The target is a DUF386 domain-containing protein from Paenibacillus hemerocallicola, and the sequence used may be a single domain of it.

Target sequence: MKHIQGREPALITDSLRHIGQYASVHSRLKLAAQFLATRDCEMLEPGKYEIDGDHVYALVQHYETKPKEKGLWEAHRQYLDVQYMAEGSETLGYVPIDRTEVTRPYDKDGDYALFAASGDFFTLHEGHFALFAPHDVHMPGIRLETALPVKKIVIKVMI

The site spans helix, strand and loop, and is rich in acidic residues. The starting design, a 93-residue minibinder, meets it with helices 1 and 3.

Starting sequence: NDKELFKEIRNESKAIQRDPTLSDEEKIELLKEAKEELEELRDEVKEALAEAKKNGGDDGSIKSLKRLIRFVDFRIKRVEAMIRQLEEEIARQ

A model of the two together, with the target as the first chain:
């Protein structure tokens, strides 16, 4: 976990209304915050939305949450993830990269690698976001009890 | 406008789910009624889309109808999940 505001590593997840407290993570994070604050996020169509060219963009995703057995541990190198739950909730896995083993090498075109890991799981609640830096290996899209449809926005902020 | 219609559709099921004065059984009944209304709307919009495509409707009208179908489909799935969760809660009693 990267050090933010307390100079200690921590999983970063919070209500959207507090996202401004994390401005020191990256200067472009305020563009992500502005996008989420000025749009009716539940009304956005799935797809890619450029916010600042390739430096900041949003991926609007509508899907049903999946069983943990189908989850993939992933991390990125070129972008931070701001993962915001516009409607519904899901379970997310988290593990520091130094406690993982690479199972699929980094793909530059997709900006991802896959890992084998045992990590911790938490709920990403409606109206909340999680921040993932390159050292934050995560397993997104996992159901709570049953498969549920969700609307999630992933904002990519170039490092 | 489409934005207000979408908000009305979204808010109806959420209001039912969140109403503390309703029993679980009452919520299920109202959610089933809301689901039926959404299914009827979806059928009507699908018919309108088919007519627009057959009659050479403009691209903007076709896009709007497709968007409404996707929005209604998502809402139906959310309502089905709400009903399922309430039925499971009742079965545990």
């Amino acid at each position: 976990m990267k050090h933010i505001q307390g100079r200690e590593p921590a999983l970063i997840t919070d209500s959207l209304r507090h996202i401004g407290q994390y401005a020191s993570v990256h200067s472009r994070l305020k563009l992500a915050a502005q996008f989420l604050a000025t749009r009716d996020c539940e009304m956005l169509e799935p797809g890619k939305y450029e916010i600042d060219g390739d430096h900041v963009y949003a991926l609007v995703q509508h899907y049903e949450t999946k069983p943990k057995e189908k989850g993939l541990w992933e991390a990125h190198r070129q972008y931070l993830d701001v993962q915001y739950m516009a409607e519904g909730s899901e379970t997310l896995g988290y593990v520091p990269i130094d406690r993982t083993e690479v199972t699929r090498p980094y793909d530059k075109d997709g900006d991802y690698a896959l890992f084998a890991a045992s990590g911790d799981f938490f709920t990403l609640h409606e109206g909340h976001f999680a921040l993932f830096a390159p050292h934050d290996v995560h397993m997104p899209g996992i159901r709570l009890e049953t498969a549920l449809p969700v609307k999630k926005i992933v904002i990519k902020v170039m490092i | 406008n489409d934005k207000e219609l979408f908000k009305e559709i979204r808010n109806e099921s959420k209001a039912i789910q969140r109403d503390p004065t309703l029993s679980d059984e009452e919520k299920i009944e109202l959610l089933k009624e809301a689901k039926e209304e959404l299914e009827e709307l979806r059928d009507e919009v699908k018919e309108a889309l088919a007519e627009a495509k057959k009659n050479g409707g403009d691209d903007g009208s076709i896009k709007s109808l497709k968007r409404l179908i996707r929005f209604v489909d998502f809402r139906i799935k959310r309502v089905e999940a709400m009903i399922r969760q309430l039925e499971e809660e009742i079965a545990r009693q």

All structures and binding outcomes here come from computation, not experiment. Each trial mutates the running best, initially the starting design, and is compared with it.

Trial 1 puts glutamine in place of Arg67 and aspartate in place of Ala81, both on helix 3. Arg67 forms a salt bridge with the target's Glu45 and hydrogen-bonds to its Met43 backbone, while Ala81 grazes its Leu148. One would expect this variant to bind about as tightly as the running best, which stays. Gln67 hydrogen-bonds to Glu45 and Asp81 rests against Leu148, so the charge at 67 may be dispensable.

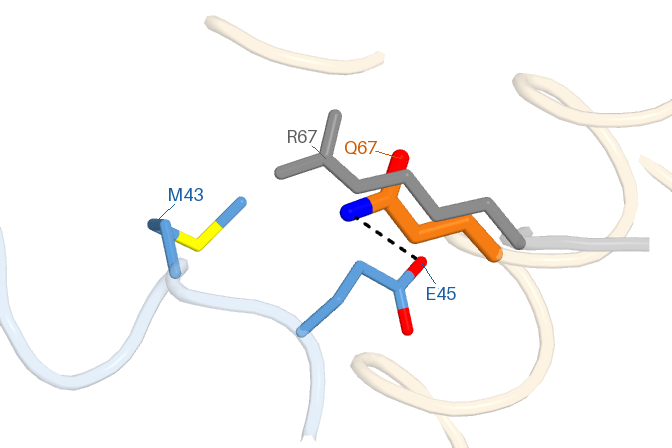
Glutamine in place of Arg67 beside target Met43 and Glu45, with the old side chain gray, the new one orange and target residues blue. Here and below, any dashes link polar atoms that lie close in one sampled model; the text goes by what most predictions agree on, which may be fewer bonds.

Trial 2 puts glutamate in place of Arg10, isoleucine in place of Arg75 and aspartate in place of Gln85. On the target, Arg10 (helix 1) pairs with Asp40 and Glu42, Arg75 (helix 3) pairs with Glu87, and Gln85 brushes Leu148. Modeling suggests far looser binding, with no reliable pose, and the mutations are dropped. Removing positive charges and adding negative ones probably suits this acidic surface poorly, though no single mutation can be blamed.

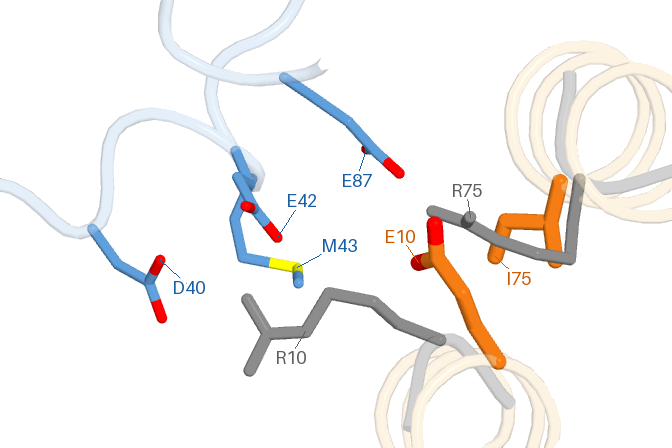
Glutamate in place of Arg10 and isoleucine in place of Arg75, overlaid on the earlier pose near target Asp40, Glu42, Met43 and Glu87.

Trial 3 puts arginine in place of Lys7, leucine in place of Gln85 and aspartate in place of Glu88. Lys7 pairs with the target's Asp40, Gln85 skims its Leu148, and Glu88 lies near its like-charged Glu145. The prediction is better, and all three are kept. Arg7 retains the salt bridge and adds contact with Met43, Leu85 packs against Thr146 and Leu148, and the shorter Asp88 makes no lasting contact. Added packing and reduced repulsion may both contribute.

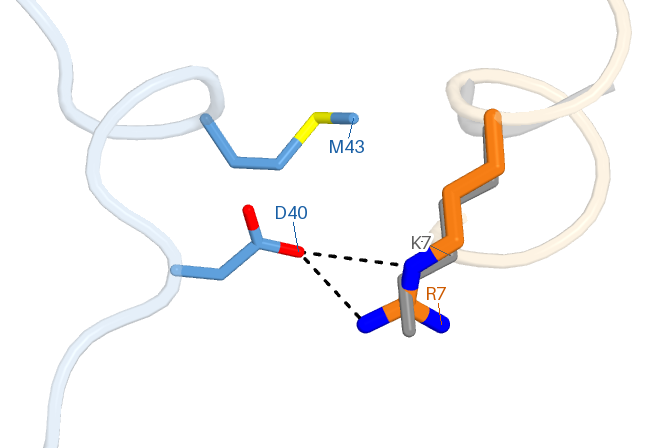
Arginine in place of Lys7, with target Asp40 and Met43.

Trial 4 puts tyrosine in place of Phe6, which lies against the target's Met43, and alanine in place of Arg67, the partner of its Glu45 and Met43 backbone. The interaction is predicted to benefit, and both are carried forward. Tyr6 still covers Met43 and now hydrogen-bonds to the target's Glu42, which binder Arg75 also engages. Ala67 merely touches Glu45. The new hydroxyl is a plausible cause, but is not isolated here.

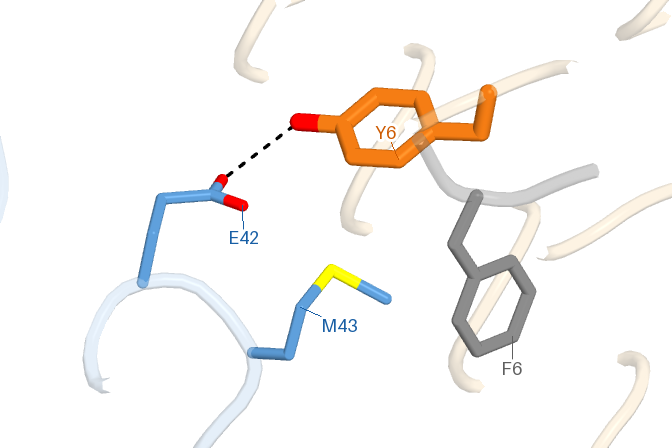
Tyrosine in place of Phe6, with target Glu42 and Met43.

Trial 5 puts phenylalanine in place of Met82, which contacts the target's loop residue Leu148. One would expect weaker binding, so methionine stays. Phe82 finds no stable partner, and Tyr6 loses its hydrogen bond. A rigid ring may fit this spot poorly.

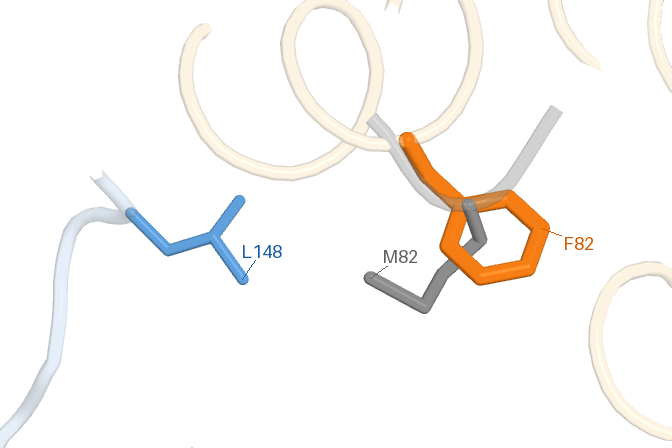
Phenylalanine in place of Met82, with target Leu148.

Trial 6 puts aspartate in place of Phe74, whose ring lies across the target's Glu87, Pro149, Val150 and Lys151. The modeled complex suggests much looser binding, and the mutation is discarded. Asp74 touches only Pro149. A small carboxylate presumably cannot cover this stretch of strand, and it brings negative charge near Glu87.

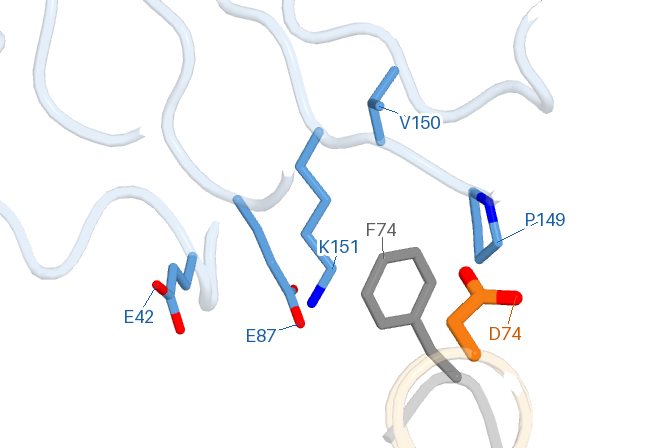
Aspartate in place of Phe74, with target Glu42, Glu87, Pro149, Val150 and Lys151.

Trial 7 puts glutamine in place of Arg78, which pairs with the target's Glu87, packs against its Pro149 and hydrogen-bonds to that proline's backbone. The computed result is worse, so arginine remains. Gln78 preserves the Pro149 contacts but not the salt bridge, suggesting that the charge itself matters.

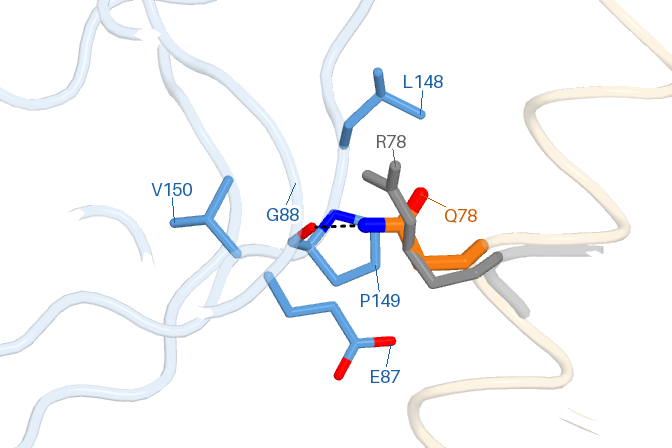
Glutamine in place of Arg78, with target Glu87, Pro149 and their neighbors.

Trial 8 puts phenylalanine in place of Tyr6, which contacts the target's Glu42 and Met43, and leucine in place of Met82, which meets its Leu148. The interaction is predicted to suffer, and neither is kept. Phe6 holds only Met43, Leu82 makes no lasting contact, and binder Lys14 and Arg78 lose the target's Glu87. The missing hydroxyl may be responsible, although the mutations cannot be separated.

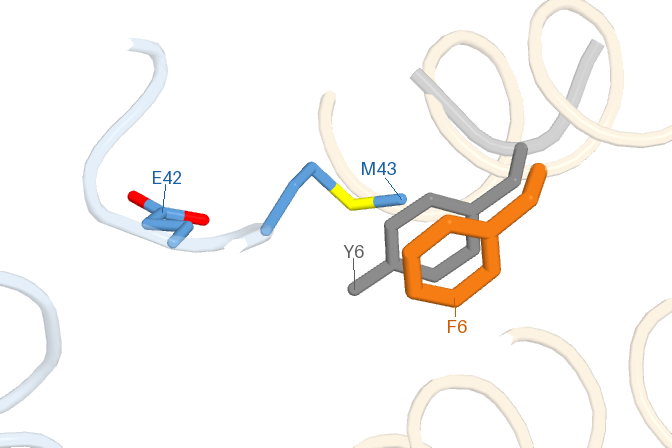
Phenylalanine in place of Tyr6, with target Glu42 and Met43.

Trial 9 puts asparagine in place of Arg10, the salt-bridge partner of the target's Asp40 and Glu42. One would expect weaker binding, and the running best stands. Asn10 scarcely reaches Glu42, and seems to lack both the length and the charge to engage these acids.

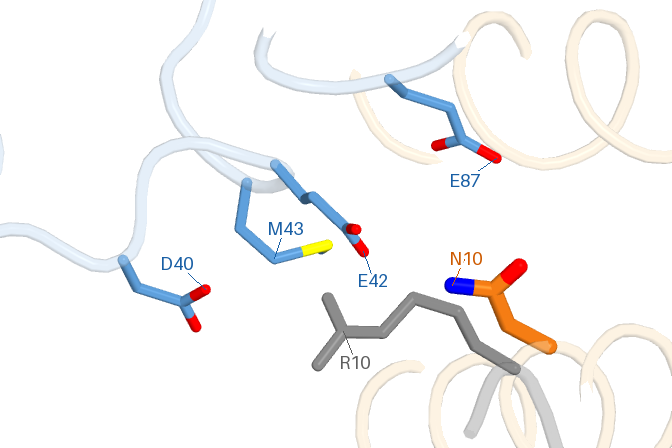
Asparagine in place of Arg10, with target Asp40, Glu42, Met43 and Glu87.

Trial 10 puts threonine in place of Tyr6, which covers the target's Met43 and hydrogen-bonds to its Glu42. Modeling suggests far looser binding and yields no dependable pose, so tyrosine stays. A hydroxyl alone is apparently insufficient without the ring's reach and packing surface.

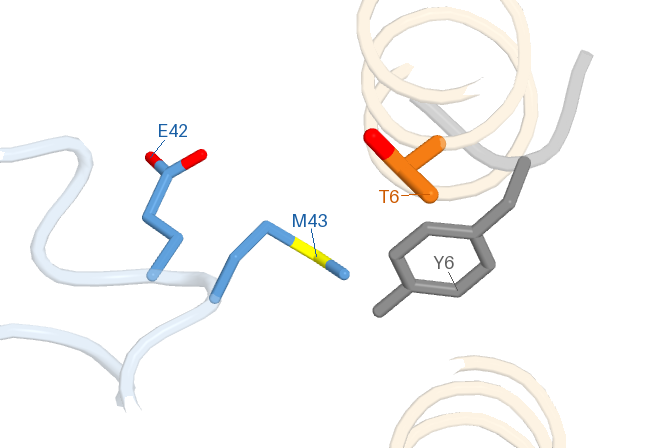
Threonine in place of Tyr6, with target Glu42 and Met43.

Trial 11 puts leucine in place of Phe71, on helix 3 against the target's Met43. The prediction is better, and the variant becomes the running best. Leu71 maintains the contact, and binder Arg7 regains its packing against Met43. The smaller side chain may let the helices settle more comfortably around the methionine.

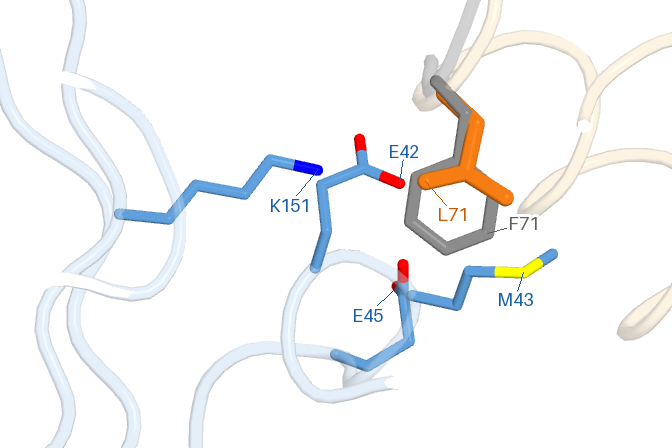
Leucine in place of Phe71, with target Glu42, Met43, Glu45 and Lys151.

Trial 12 puts arginine in place of Glu89, a residue late in helix 3 with no lasting target contact. The interaction is predicted to benefit, and the mutation is retained. Arg89 has no stable partner either, so contacts do not explain the gain. Longer-range attraction to the acidic surface is one possibility.

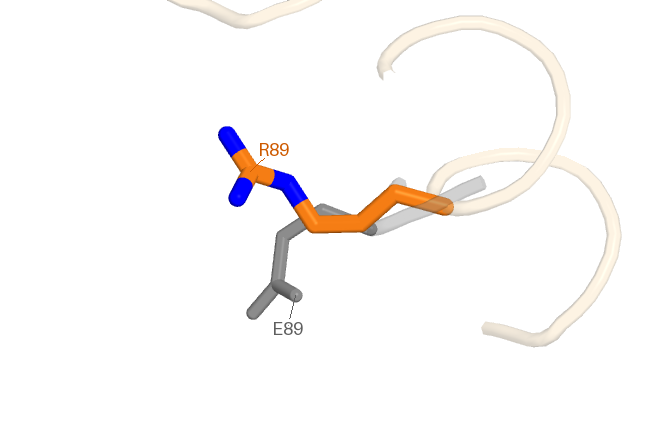
Arginine in place of Glu89, with no target residue close enough to draw.

Trial 13 puts alanine in place of Glu36, on helix 2, and leucine in place of Met82. Neither old residue holds a steady target contact in the running best. One would expect tighter binding, and both are adopted. Ala36 stays clear of the target, while Leu82 packs against its Leu148, Arg89 pairs with its Glu145 and Phe74 reaches its His62. Leu82 made no lasting contact in trial 8, so its value may depend on context, and removing the charge at 36 could also help.

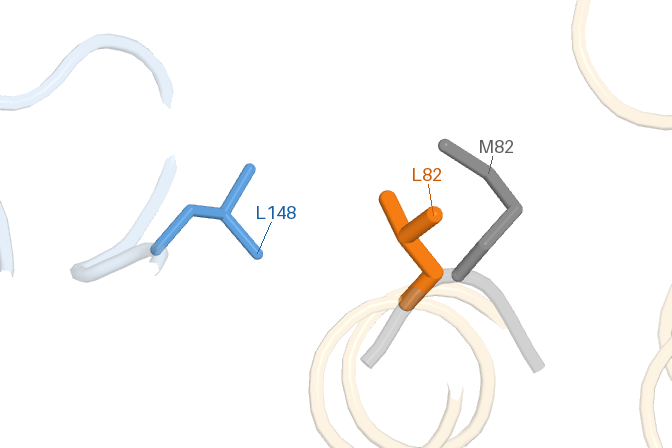
Leucine in place of Met82, with target Leu148.

Trial 14 puts aspartate in place of Arg78, which engages the target's Glu87 and Pro149. Modeling suggests much looser binding, without a trustworthy pose, and the mutation is rejected. Reversing the charge appears costlier than neutralizing it with glutamine, consistent with repulsion from Glu87.

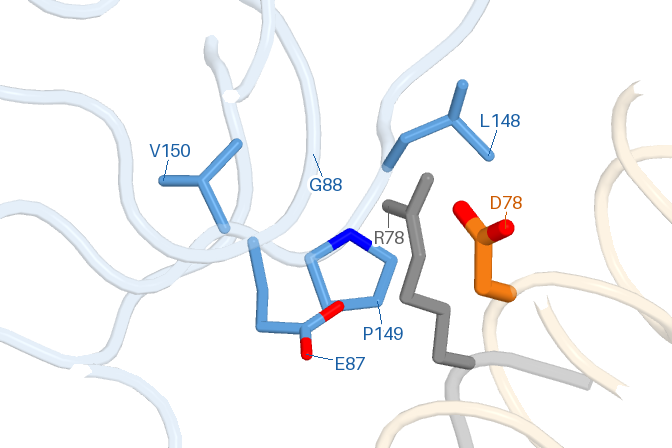
Aspartate in place of Arg78, with target Glu87, Pro149 and their neighbors.

Trial 15 puts arginine in place of Tyr6, the partner of the target's Glu42 and Met43, and glutamine in place of Leu82, which rests on its Leu148. The computed result is far worse, and both are dropped. Arg6 still touches Met43 but pairs with the target's Glu45 instead of Glu42, and binder Lys3 and Leu71 lose Met43. Gln82 makes no lasting contact. Either mutation could be responsible, but a new salt bridge does not appear to offset the lost packing.

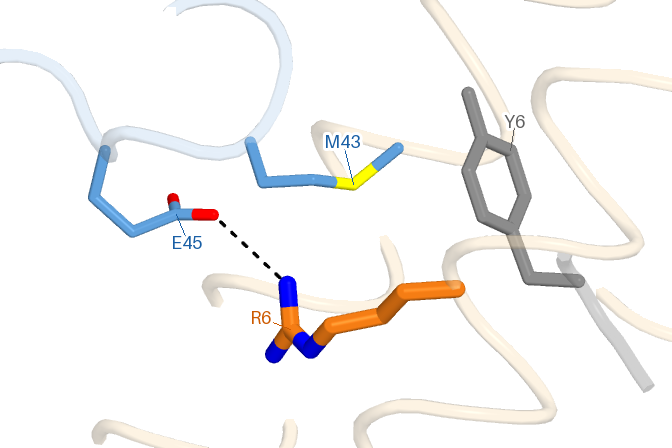
Arginine in place of Tyr6 near target Met43 and Glu45, with the old binder overlaid on the new pose.

Trial 16 puts isoleucine in place of Ala81, which grazes the target's Ala147, Leu148 and Pro149, and glutamate in place of Arg92, which brushes its Glu145. The interaction is predicted to suffer, so neither is kept. Ile81 packs against Leu148 and Pro149, but Leu82 loses Leu148, Arg89 loses Glu145, and Glu92 has no stable partner. Added bulk may displace the helix, or the new acid may repel Glu145.

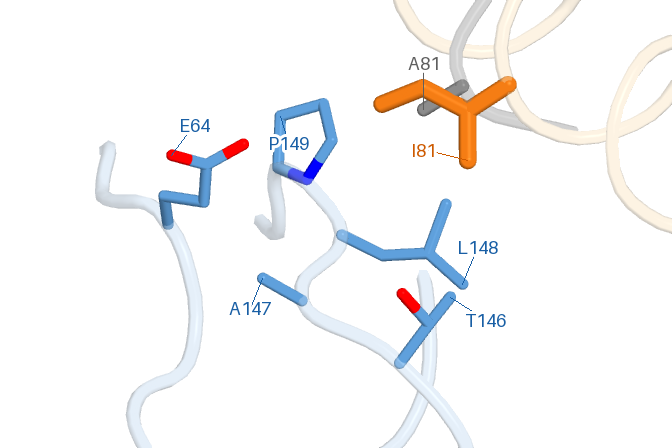
Isoleucine in place of Ala81, with target Glu64 and Thr146 through Pro149.

The best design overall is that of trial 13, which has a confidently modeled interface and is predicted to bind far better than the start. It carries Tyr6, Arg7, Ala36, Ala67, Leu71, Leu82, Leu85, Asp88 and Arg89.

Final sequence: NDKELYREIRNESKAIQRDPTLSDEEKIELLKEAKAELEELRDEVKEALAEAKKNGGDDGSIKSLKALIRLVDFRIKRVEALIRLLEDRIARQ

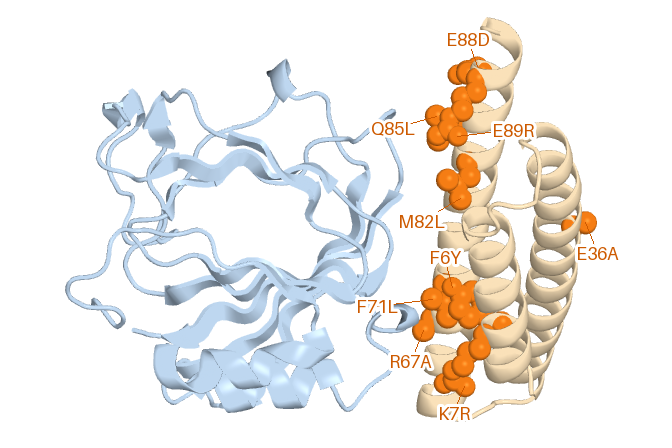
The final complex, with the target pale blue, the binder pale orange and side chains that differ from the start as orange spheres.

For this target, the predictions favor nonpolar packing flanked by long, positive side chains. Around the target's Met43, they favor tyrosine at binder position 6, which also hydrogen-bonds to Glu42, and leucine at 71. Phenylalanine at 74 covers the target's Pro149 to Lys151. Leucines at 82 and 85 meet its Glu145 to Leu148 loop, though neither was tested alone.

Among the charges, single mutations support arginine at 10, facing the target's Asp40 and Glu42, at 78, facing its Glu87, and at 89, near its Glu145. Binder Arg7, Lys14, Arg18, Arg70 and Arg75 add further salt bridges, whereas position 67 appears to need no charge. The predictions disfavor acidic or shortened side chains at 10 and 78, aspartate at 74, loss of the ring at 6 and phenylalanine at 82.